# Supplementary Note: Stepwise Mutations in a Minibinder against a Cyclic Diguanosine Monophosphate-Binding Protein

The target is the cyclic diguanosine monophosphate-binding protein from Neptunomonas, and the binder is a 78-residue minibinder.

Target sequence: MDNPTLAQQNRRRFTRINFDAQCTLSSAENEWKVTLIDICLKGALIESHHDIVLSVSDQVALKIMLEGSDIVITMPARINHQLKHRFGFQAMSMELDDISHLRRLVELNLGDSVLLERELVQLYNT

Starting binder sequence: MNKYEKAYELVKSGDEEKFKKFLSEFSSDEILDAFIYAALRGYQDGGEERVIEFFVNFAKENGNKELFKLIALYMESQ

Here is the predicted structure of the unmutated complex.
């Protein structure tokens, strides 16, 4: 019955970048320190043992503090799924500086250039 | 309206020739950021497919391999 989610598809590709980087989830009334499990251009997967209750209508933000720098990526987001202590988020519109930083972070996470080249060939032939 | 918003509005309008002309004035890094900006907006607004189509066509016409890689990465994130 469970439908595939963003977290289920192709997650084996994420990088050895330090995902223990500090990450904060904030809502209108609350702020939690959370663990960033995975990040992509469209969203993020976090883990937290806090009692976090969110609905799809709640606008939240993930703040990802890059280790060794003053750069903070702010990803406005909405929850799109939850399974136990893991929370999947869909990215909403982001500020340009955050987009640039997110793109560079994801580029550092490229772990399979062969797969990416295969998809590039596919796009080129469409 | 900044140029990234304007590029997205051109995609929404469907005027692909004006879009291509406008985007050609962006630097290489700006084109990549413009794609992510427009794609995230399109996903929210229900027009992501056209954003991808316009940027793919632009990448093909200009031989922009870096943009192709970024689009592929974005689509794989789905």

Every verdict on binding below rests on a computed estimate of interface quality, and the structures are models too; nothing here is measured.

## Step 1: M75K

Met75 lies on helix 5 of the binder, where its side chain rests against target Leu123. The mutation exchanges a flexible, uncharged side chain for one with a positive charge.

Scored by prediction, the M75K variant is beneficial, and it becomes the running best. Lys75 now lies against target Glu119 and forms a salt bridge with it, while neighboring Ala72 gains contact with target Leu120. The likely reason is charge pairing between the new lysine and the acidic glutamate.

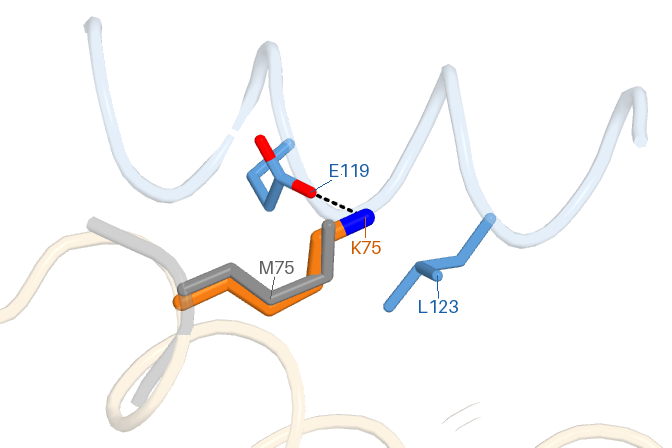
Close-up of M75K, with the old side chain in gray, the new one in orange and target residues Glu119 and Leu123 in blue. Throughout, dashed lines are the polar contacts of just the one model drawn; the discussion ignores those that don't recur across predictions.

## Step 2: Q78N

Gln78 is the last residue of the binder, in the loop after helix 5, and it packs against target Lys42. Asparagine keeps the amide group on a shorter side chain.

From what the model says, Q78N likely has no effect on binding, so the running best stands. Asn78 still packs against Lys42 and adds a hydrogen bond to it, but binder Gln44 loses its hydrogen bond to the backbone of target Ser93. One polar contact gained and another lost may roughly cancel.

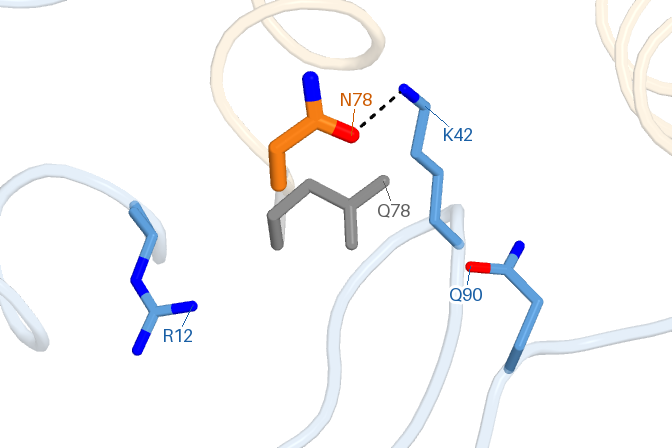
Close-up of Q78N, with target residues Arg12, Lys42 and Gln90.

## Step 3: I36D

Ile36 sits on helix 3 and packs against target Leu41 and Ile99, both hydrophobic. The mutation puts a shorter, negatively charged side chain there.

Once the I36D variant is considered, binding of the binder to the target is expected to decrease greatly relative to the running best, which is kept. The model no longer places the binder with confidence, so there are no new contacts to read. A charged group facing two greasy target residues is the probable cause.

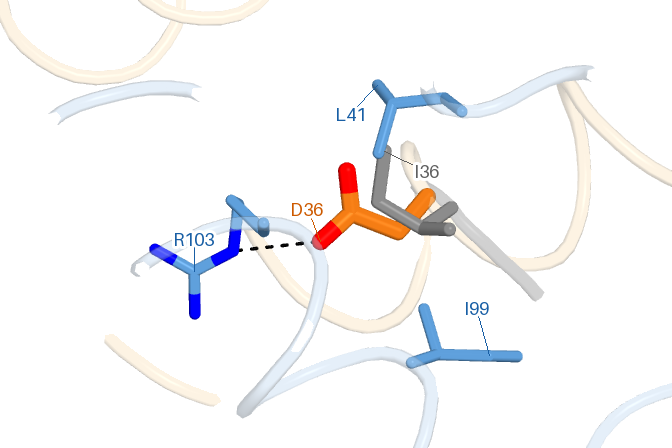
Close-up of I36D, with target residues Leu41, Ile99 and Arg103.

## Step 4: A72D

Ala72, on helix 5, packs against target Glu119 and Leu120. Aspartate is larger and brings a negative charge.

In terms of binding the target, A72D presumably makes the binder inferior to the running best, and it is dropped. Asp72 keeps Leu120 but loses Glu119. The binder's Lys75 also loses its salt bridge and packing with Glu119, and binder Glu76 no longer packs there. Repulsion between Asp72 and the target's glutamate probably contributes.

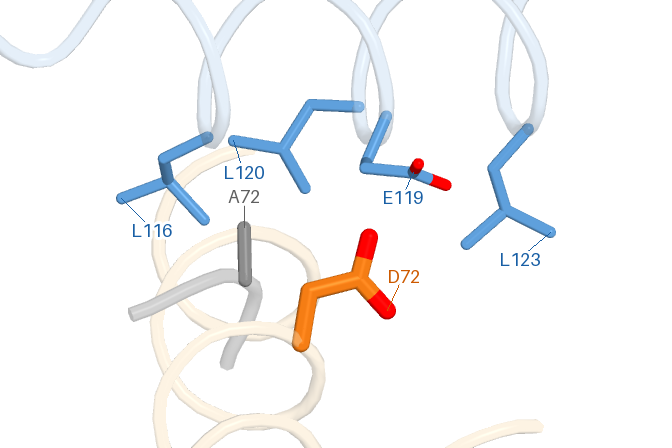
Close-up of A72D, with target residues Leu116, Glu119, Leu120 and Leu123.

## Step 5: L70I

Leu70, on helix 5, packs against target Arg103. Isoleucine has the same number of atoms but branches closer to the backbone.

The binder with L70I is predicted to be a stronger hit than the running best, and it takes over that role. Ile70 keeps Arg103 and adds target Glu107. Elsewhere, binder Ile36 reaches Arg103, and Leu73 exchanges target Leu41 for Leu116. Binder Glu76 moves out of contact with target Glu119, while binder Glu66 comes near Glu107, another pair of like charges. The changed side-chain shape may improve the fit, though these mixed contacts do not settle the matter.

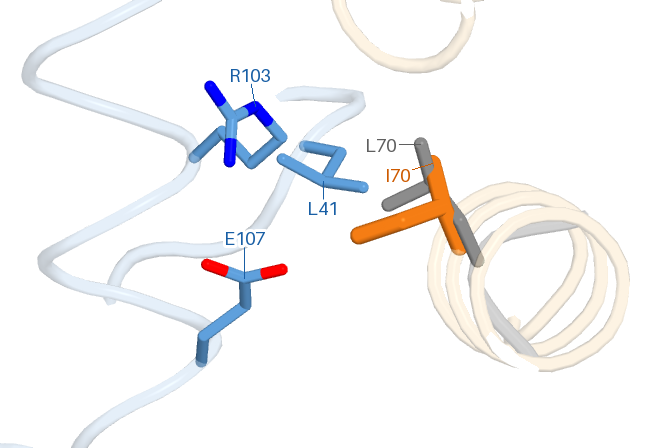
Close-up of L70I, with target residues Leu41, Arg103 and Glu107.

## Step 6: L32A, Y74W and Q78N

Three mutations come together. Leu32, on helix 3, packs against target Arg103; Tyr74, on helix 5, packs against target Leu41 and Lys42; and Gln78, in the final loop, only grazes Lys42.

The predicted effect of the trio on target engagement is comparable to the running best, which is unchanged. Ala32 still meets Arg103, Trp74 keeps both its neighbors and adds a hydrogen bond from its own backbone to Lys42, and Asn78 also hydrogen-bonds to Lys42. Binder Leu40 gains target Ile99, while Tyr37 loses target Leu96. The gains and losses may offset each other, but the combination cannot show what each mutation does.

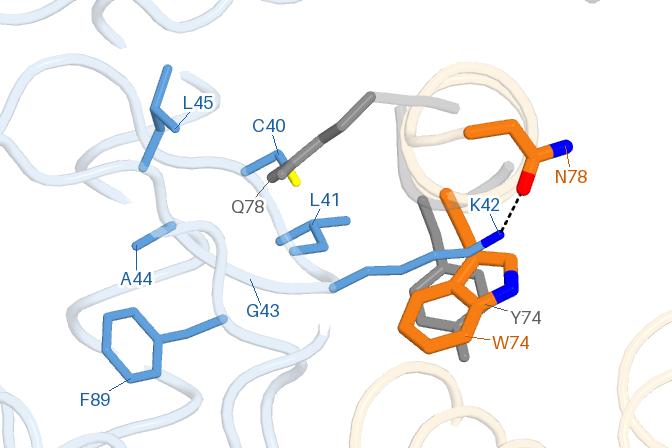
Close-up of Q78N and Y74W, with target residues including Leu41, Lys42 and Phe89.

## Step 7: Y74W

Here the change at Tyr74 is made alone. The tyrosine packs against target Leu41 and Lys42, and tryptophan offers a larger aromatic surface without the phenol hydroxyl.

Scored by prediction, the Y74W variant is inconsequential, and the running best stays in place. Trp74 holds the same two target residues and its backbone hydrogen-bonds to Lys42; binder Leu40 also gains target Ile99. Both side chains are broad and aromatic, which may be why the exchange matters so little.

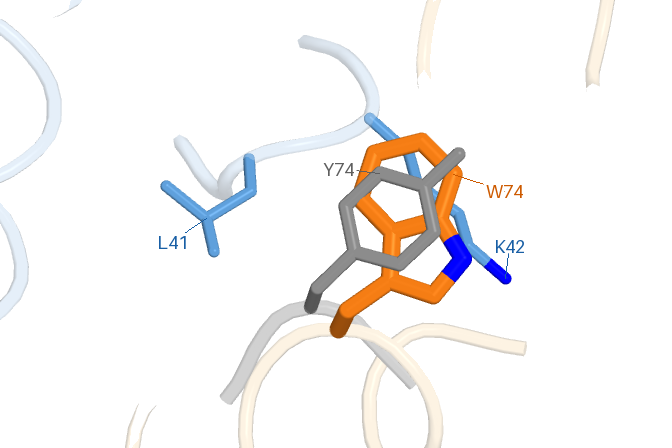
Close-up of Y74W, with target residues Leu41 and Lys42.

## Step 8: L32A

Leu32 is now trimmed to alanine by itself. On helix 3, the leucine packs against target Arg103.

From what the model says, L32A likely has no effect on binding, and the running best is retained. The smaller Ala32 still touches Arg103. Binder Leu40 gains target Lys42 and Leu73 gains target Phe14, whereas binder Asp29 loses its salt bridge with target Arg104. The extra bulk of leucine seems to be of little use here.

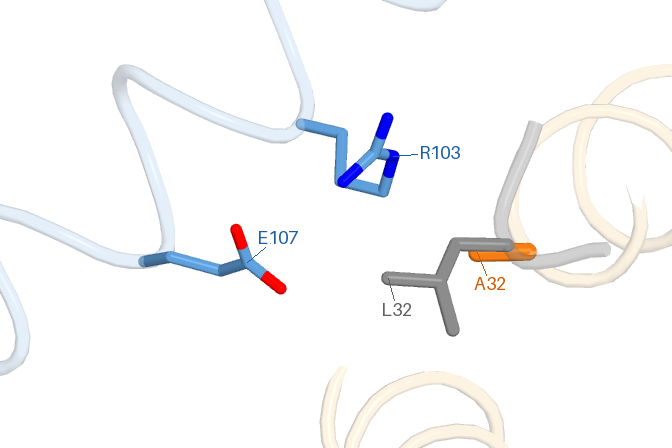
Close-up of L32A, with target residues Arg103 and Glu107.

## Step 9: D45P

Asp45 lies in the loop between helices 3 and 4 and has no steady contact with the target. Proline removes its charge and stiffens the backbone.

Once the D45P variant is considered, binding of the binder to the target is expected to stay level with the running best, which is not replaced. Pro45 makes no steady contact either. Nearby, binder Leu40 gains Lys42 and Arg41 gains a hydrogen bond to the backbone of target Met94, while Gln44 loses its packing on target Met92. With no direct role at the interface, the position probably has little to lose.

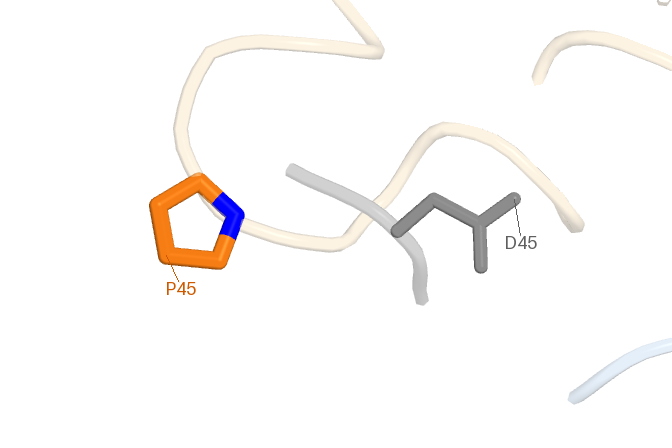
Close-up of D45P, with the old binder laid onto the new pose and no target residue near enough to be drawn.

## Step 10: Y4H, E48T and K69E

Tyr4, on helix 1, packs against target Leu96. Glu48, on helix 4, lies at the edge of contact with target Lys42, and Lys69, on helix 5, loosely touches target Leu110, Leu116 and Leu120. The mutations make the first more polar, remove the charge of the second and reverse that of the third.

In terms of binding the target, the triple mutant is presumably far inferior to the running best and is set aside. The model gives no trustworthy placement, so no contacts show which change is responsible. The altered charges may contribute, but the three effects cannot be separated.

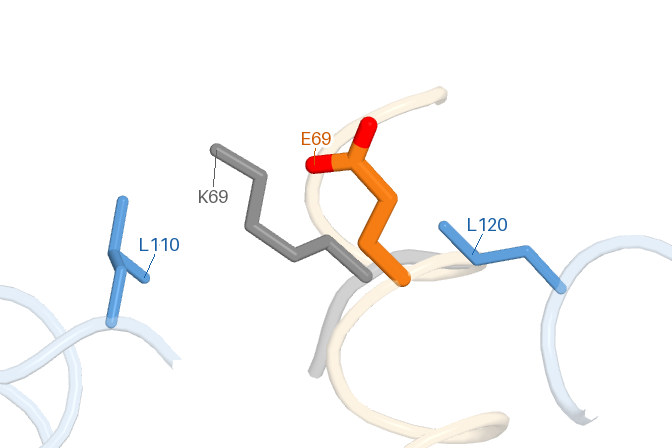
Close-up of K69E, with the variant laid onto the earlier design's pose and target residues Leu110 and Leu120.

## Step 11: Y43F

Tyr43, in the loop after helix 3, packs against target Gln90. Phenylalanine keeps the ring and drops the hydroxyl.

The binder with Y43F is predicted to be a comparable hit to the running best, which remains as it was. Phe43 packs against Gln90 just as the tyrosine does. The hydroxyl makes no recorded bond to the target in the running best, which fits the small effect.

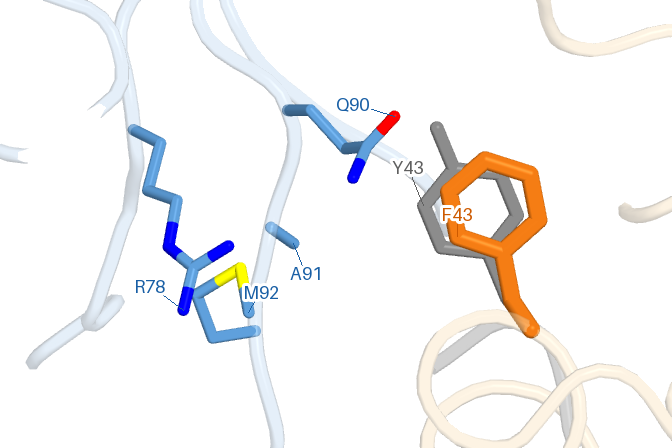
Close-up of Y43F, with target residues Arg78, Gln90, Ala91 and Met92.

## Step 12: D29E, K60R and A72P

Asp29, on helix 3, forms salt bridges with target Arg103 and Arg104. Lys60, on helix 4, hydrogen-bonds to the backbone of target Tyr124 and Thr126 and packs against Tyr124. Ala72, on helix 5, packs against target Glu119 and Leu120.

The predicted effect of the three on target engagement is a large reduction relative to the running best, so none is kept. Glu29 retains only Arg103, Arg60 contacts only Thr126, and Pro72 exchanges Leu120 for target Leu123. On helix 5, Ile70 trades Glu107 for Leu41, Ile71 loses Leu123 and Leu73 loses Leu116. Proline tends to disrupt helices, so A72P is a plausible contributor, though it is not isolated.

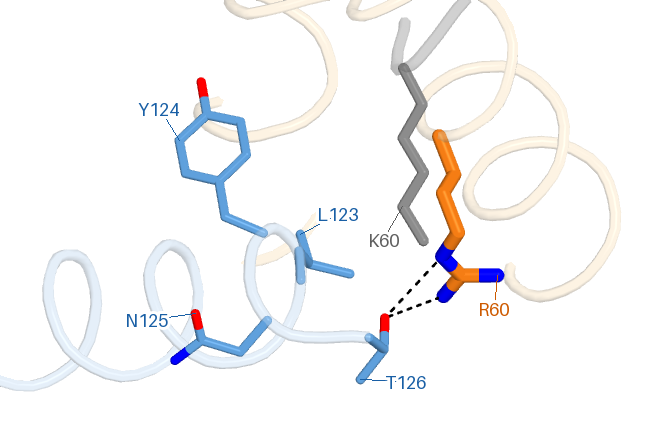
Close-up of K60R, with target residues Leu123, Tyr124, Asn125 and Thr126.

## Step 13: I36Y, L40T and K69V

Ile36 packs against target Leu41, Ile99 and Arg103, and Leu40, also on helix 3, packs against target Met94. Lys69, on helix 5, lightly touches target Leu110, Leu116 and Leu120. The mutations bring in a bulky aromatic ring, a small polar side chain and an uncharged branched one.

Scored by prediction, the triple mutant is strongly detrimental, and the running best holds. The model again fails to settle on a reliable placement. Tyrosine may be too large for the space isoleucine fills, but the other two changes could matter as much.

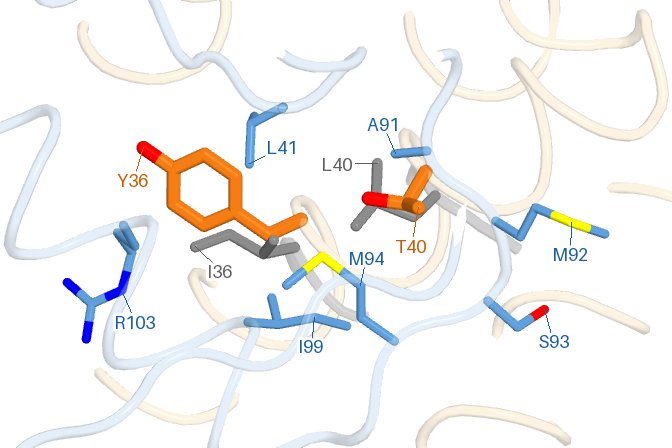
Close-up of I36Y and L40T, with target residues including Leu41, Met94, Ile99 and Arg103.

## Step 14: D45P, Y74W and E76L

Two mutations already seen singly join a third. Asp45 has no steady target contact, and Tyr74 packs against target Leu41 and Lys42. Glu76, on helix 5, packs against target Leu116 and hydrogen-bonds to its backbone; leucine gives up that charge and bond.

From what the model says, the combination likely enhances binding, and all three mutations enter the running best. Leu76 packs against target Phe14, Leu115, Leu116 and Glu119. Trp74 keeps its two neighbors, and Pro45 still makes no steady contact. Binder Leu40 gains Ile99, Arg41 gains a hydrogen bond to the backbone of Met94, and Lys69 packs on Leu116, while Gln44 loses Met92. The added hydrophobic contact at Leu76 is a reasonable explanation, but E76L is not tested alone.

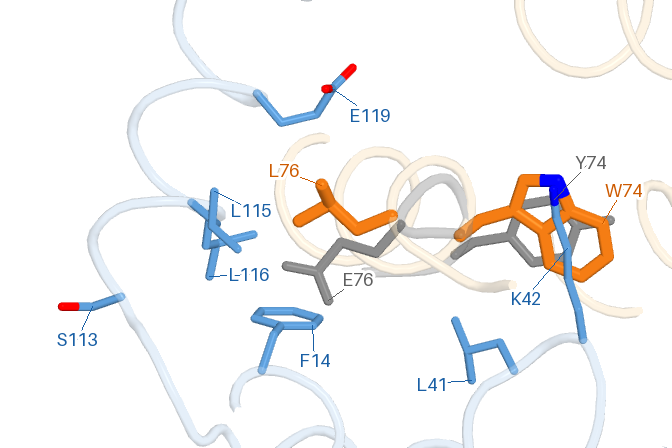
Close-up of E76L and Y74W, with target residues including Phe14, Leu41, Lys42, Leu115, Leu116 and Glu119.

## Step 15: K69I, I71M and W74Y

All three positions are on helix 5. Lys69 packs against target Leu116, Ile71 against target Leu123, and Trp74 against target Leu41 and Lys42. The last mutation restores the original tyrosine.

Once this variant is considered, binding of the binder to the target is expected to decrease sharply relative to the running best, which is kept. No dependable placement emerges, so the contacts offer no explanation. Losing the charge of Lys69 may play a part, but nothing here separates the three changes.

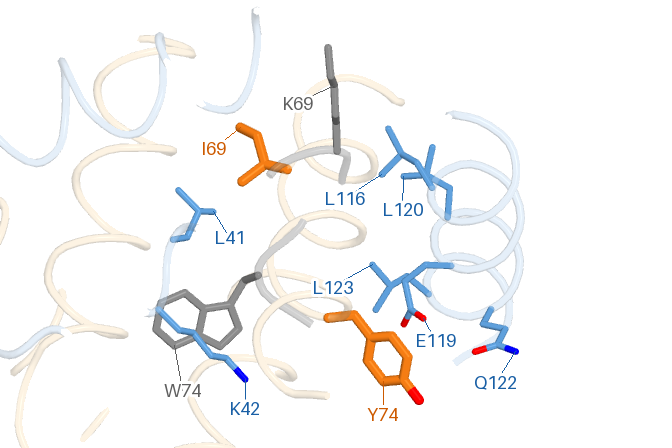
Close-up of K69I and W74Y, with the variant laid onto the earlier design's pose and target residues including Leu41, Lys42, Leu116 and Leu120.

## Step 16: Y43Q

Tyr43 packs against target Gln90 and now also hydrogen-bonds to the backbone of target Ala91. Glutamine gives up the ring for a polar, flexible amide.

In terms of binding the target, Y43Q presumably makes the binder on par with the running best, which stays as it is. Gln43 keeps both contacts and adds a hydrogen bond to Gln90, while binder Lys60 loses its bond to the backbone of Tyr124. Glutamine's ability to hydrogen-bond may make up for the missing ring.

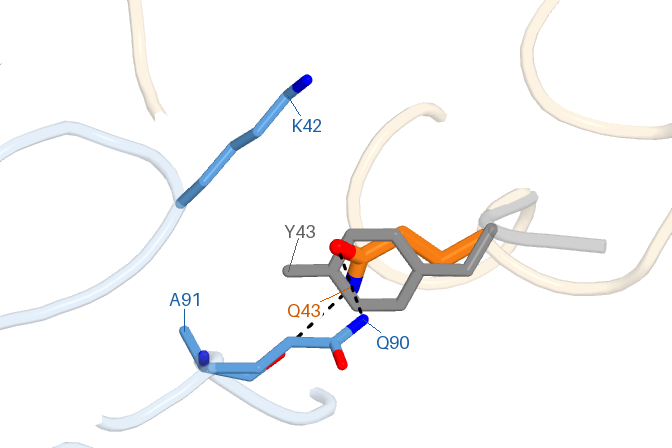
Close-up of Y43Q, with target residues Lys42, Gln90 and Ala91.

## Step 17: L32S

Leu32 again packs against target Arg103 from helix 3. Serine is both smaller and more polar.

The binder with L32S is predicted to be a comparable hit to the running best, which does not change. Ser32 has only marginal contact with Arg103, but binder Asp29 now packs against that arginine. This neighboring contact may cover for the lost leucine.

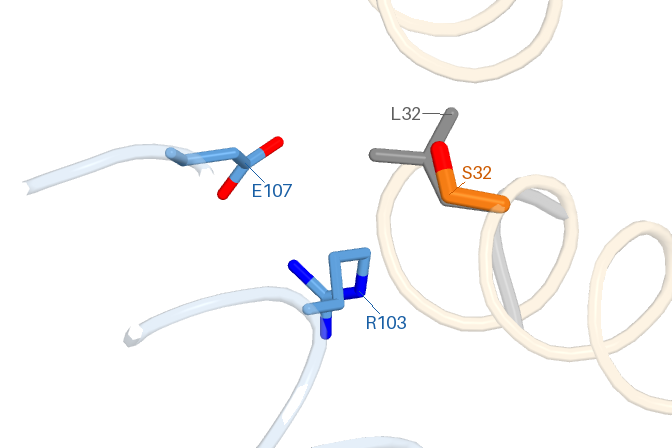
Close-up of L32S, with target residues Arg103 and Glu107.

## Step 18: Y4V

Tyr4, on helix 1, packs against target Leu96. Valine is smaller and has neither ring nor hydroxyl.

The predicted effect of Y4V on target engagement is comparable to the running best, which is left unaltered. Val4 still packs against Leu96, probably because a small hydrophobic side chain is enough for contact with leucine.

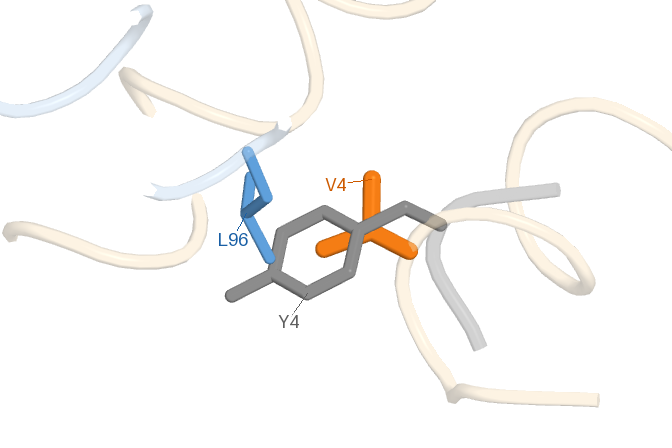
Close-up of Y4V, with target residue Leu96.

## The best design

The best design overall is the one reached at step 14. It carries D45P, L70I, Y74W, M75K and E76L, and its predicted binding is far better than that of the starting design.

Final binder sequence: MNKYEKAYELVKSGDEEKFKKFLSEFSSDEILDAFIYAALRGYQPGGEERVIEFFVNFAKENGNKELFKIIALWKLSQ

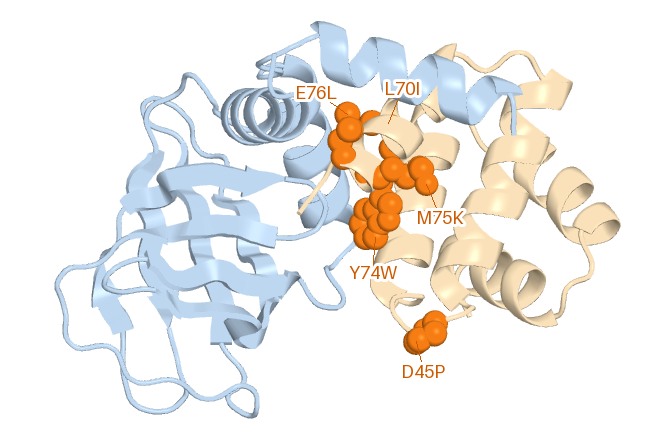
The whole final complex, with the target in pale blue, the binder in pale orange and the side chains that differ from the start as orange spheres.

## What this target wants from a binder

The predictions favor a binder whose helices 3 and 5 carry most of the interface. On helix 3, position 36 calls for a medium-sized hydrophobic side chain against Leu41, Ile99 and Arg103 of the target. Aspartate there is predicted to be very harmful by itself, and tyrosine appears only within a failing trio. Asp33, never varied, pairs with target Arg103 and is sensibly kept.

On helix 5, isoleucine is favored over leucine at position 70, and a positive charge at position 75 suits target Glu119. Position 72 is best left small and neutral: aspartate is predicted to weaken binding, and proline occurs in a combination that does much worse. Leucine at position 76 looks attractive beside Phe14, Leu115 and Leu116 of the target, though its benefit is seen only alongside D45P and Y74W, each of which is predicted to be neutral alone. Lysine at position 69 is the cautious choice, since glutamate, valine and isoleucine all occur in failing designs, but always with other changes.

Other positions look forgiving. Position 4 accepts valine, position 32 alanine or serine, position 43 phenylalanine or glutamine, and position 78 asparagine, all with little predicted change. The main things to avoid are a negative charge near target Glu119 or against the hydrophobic patch at Leu41 and Ile99, and, more tentatively, proline within helix 5.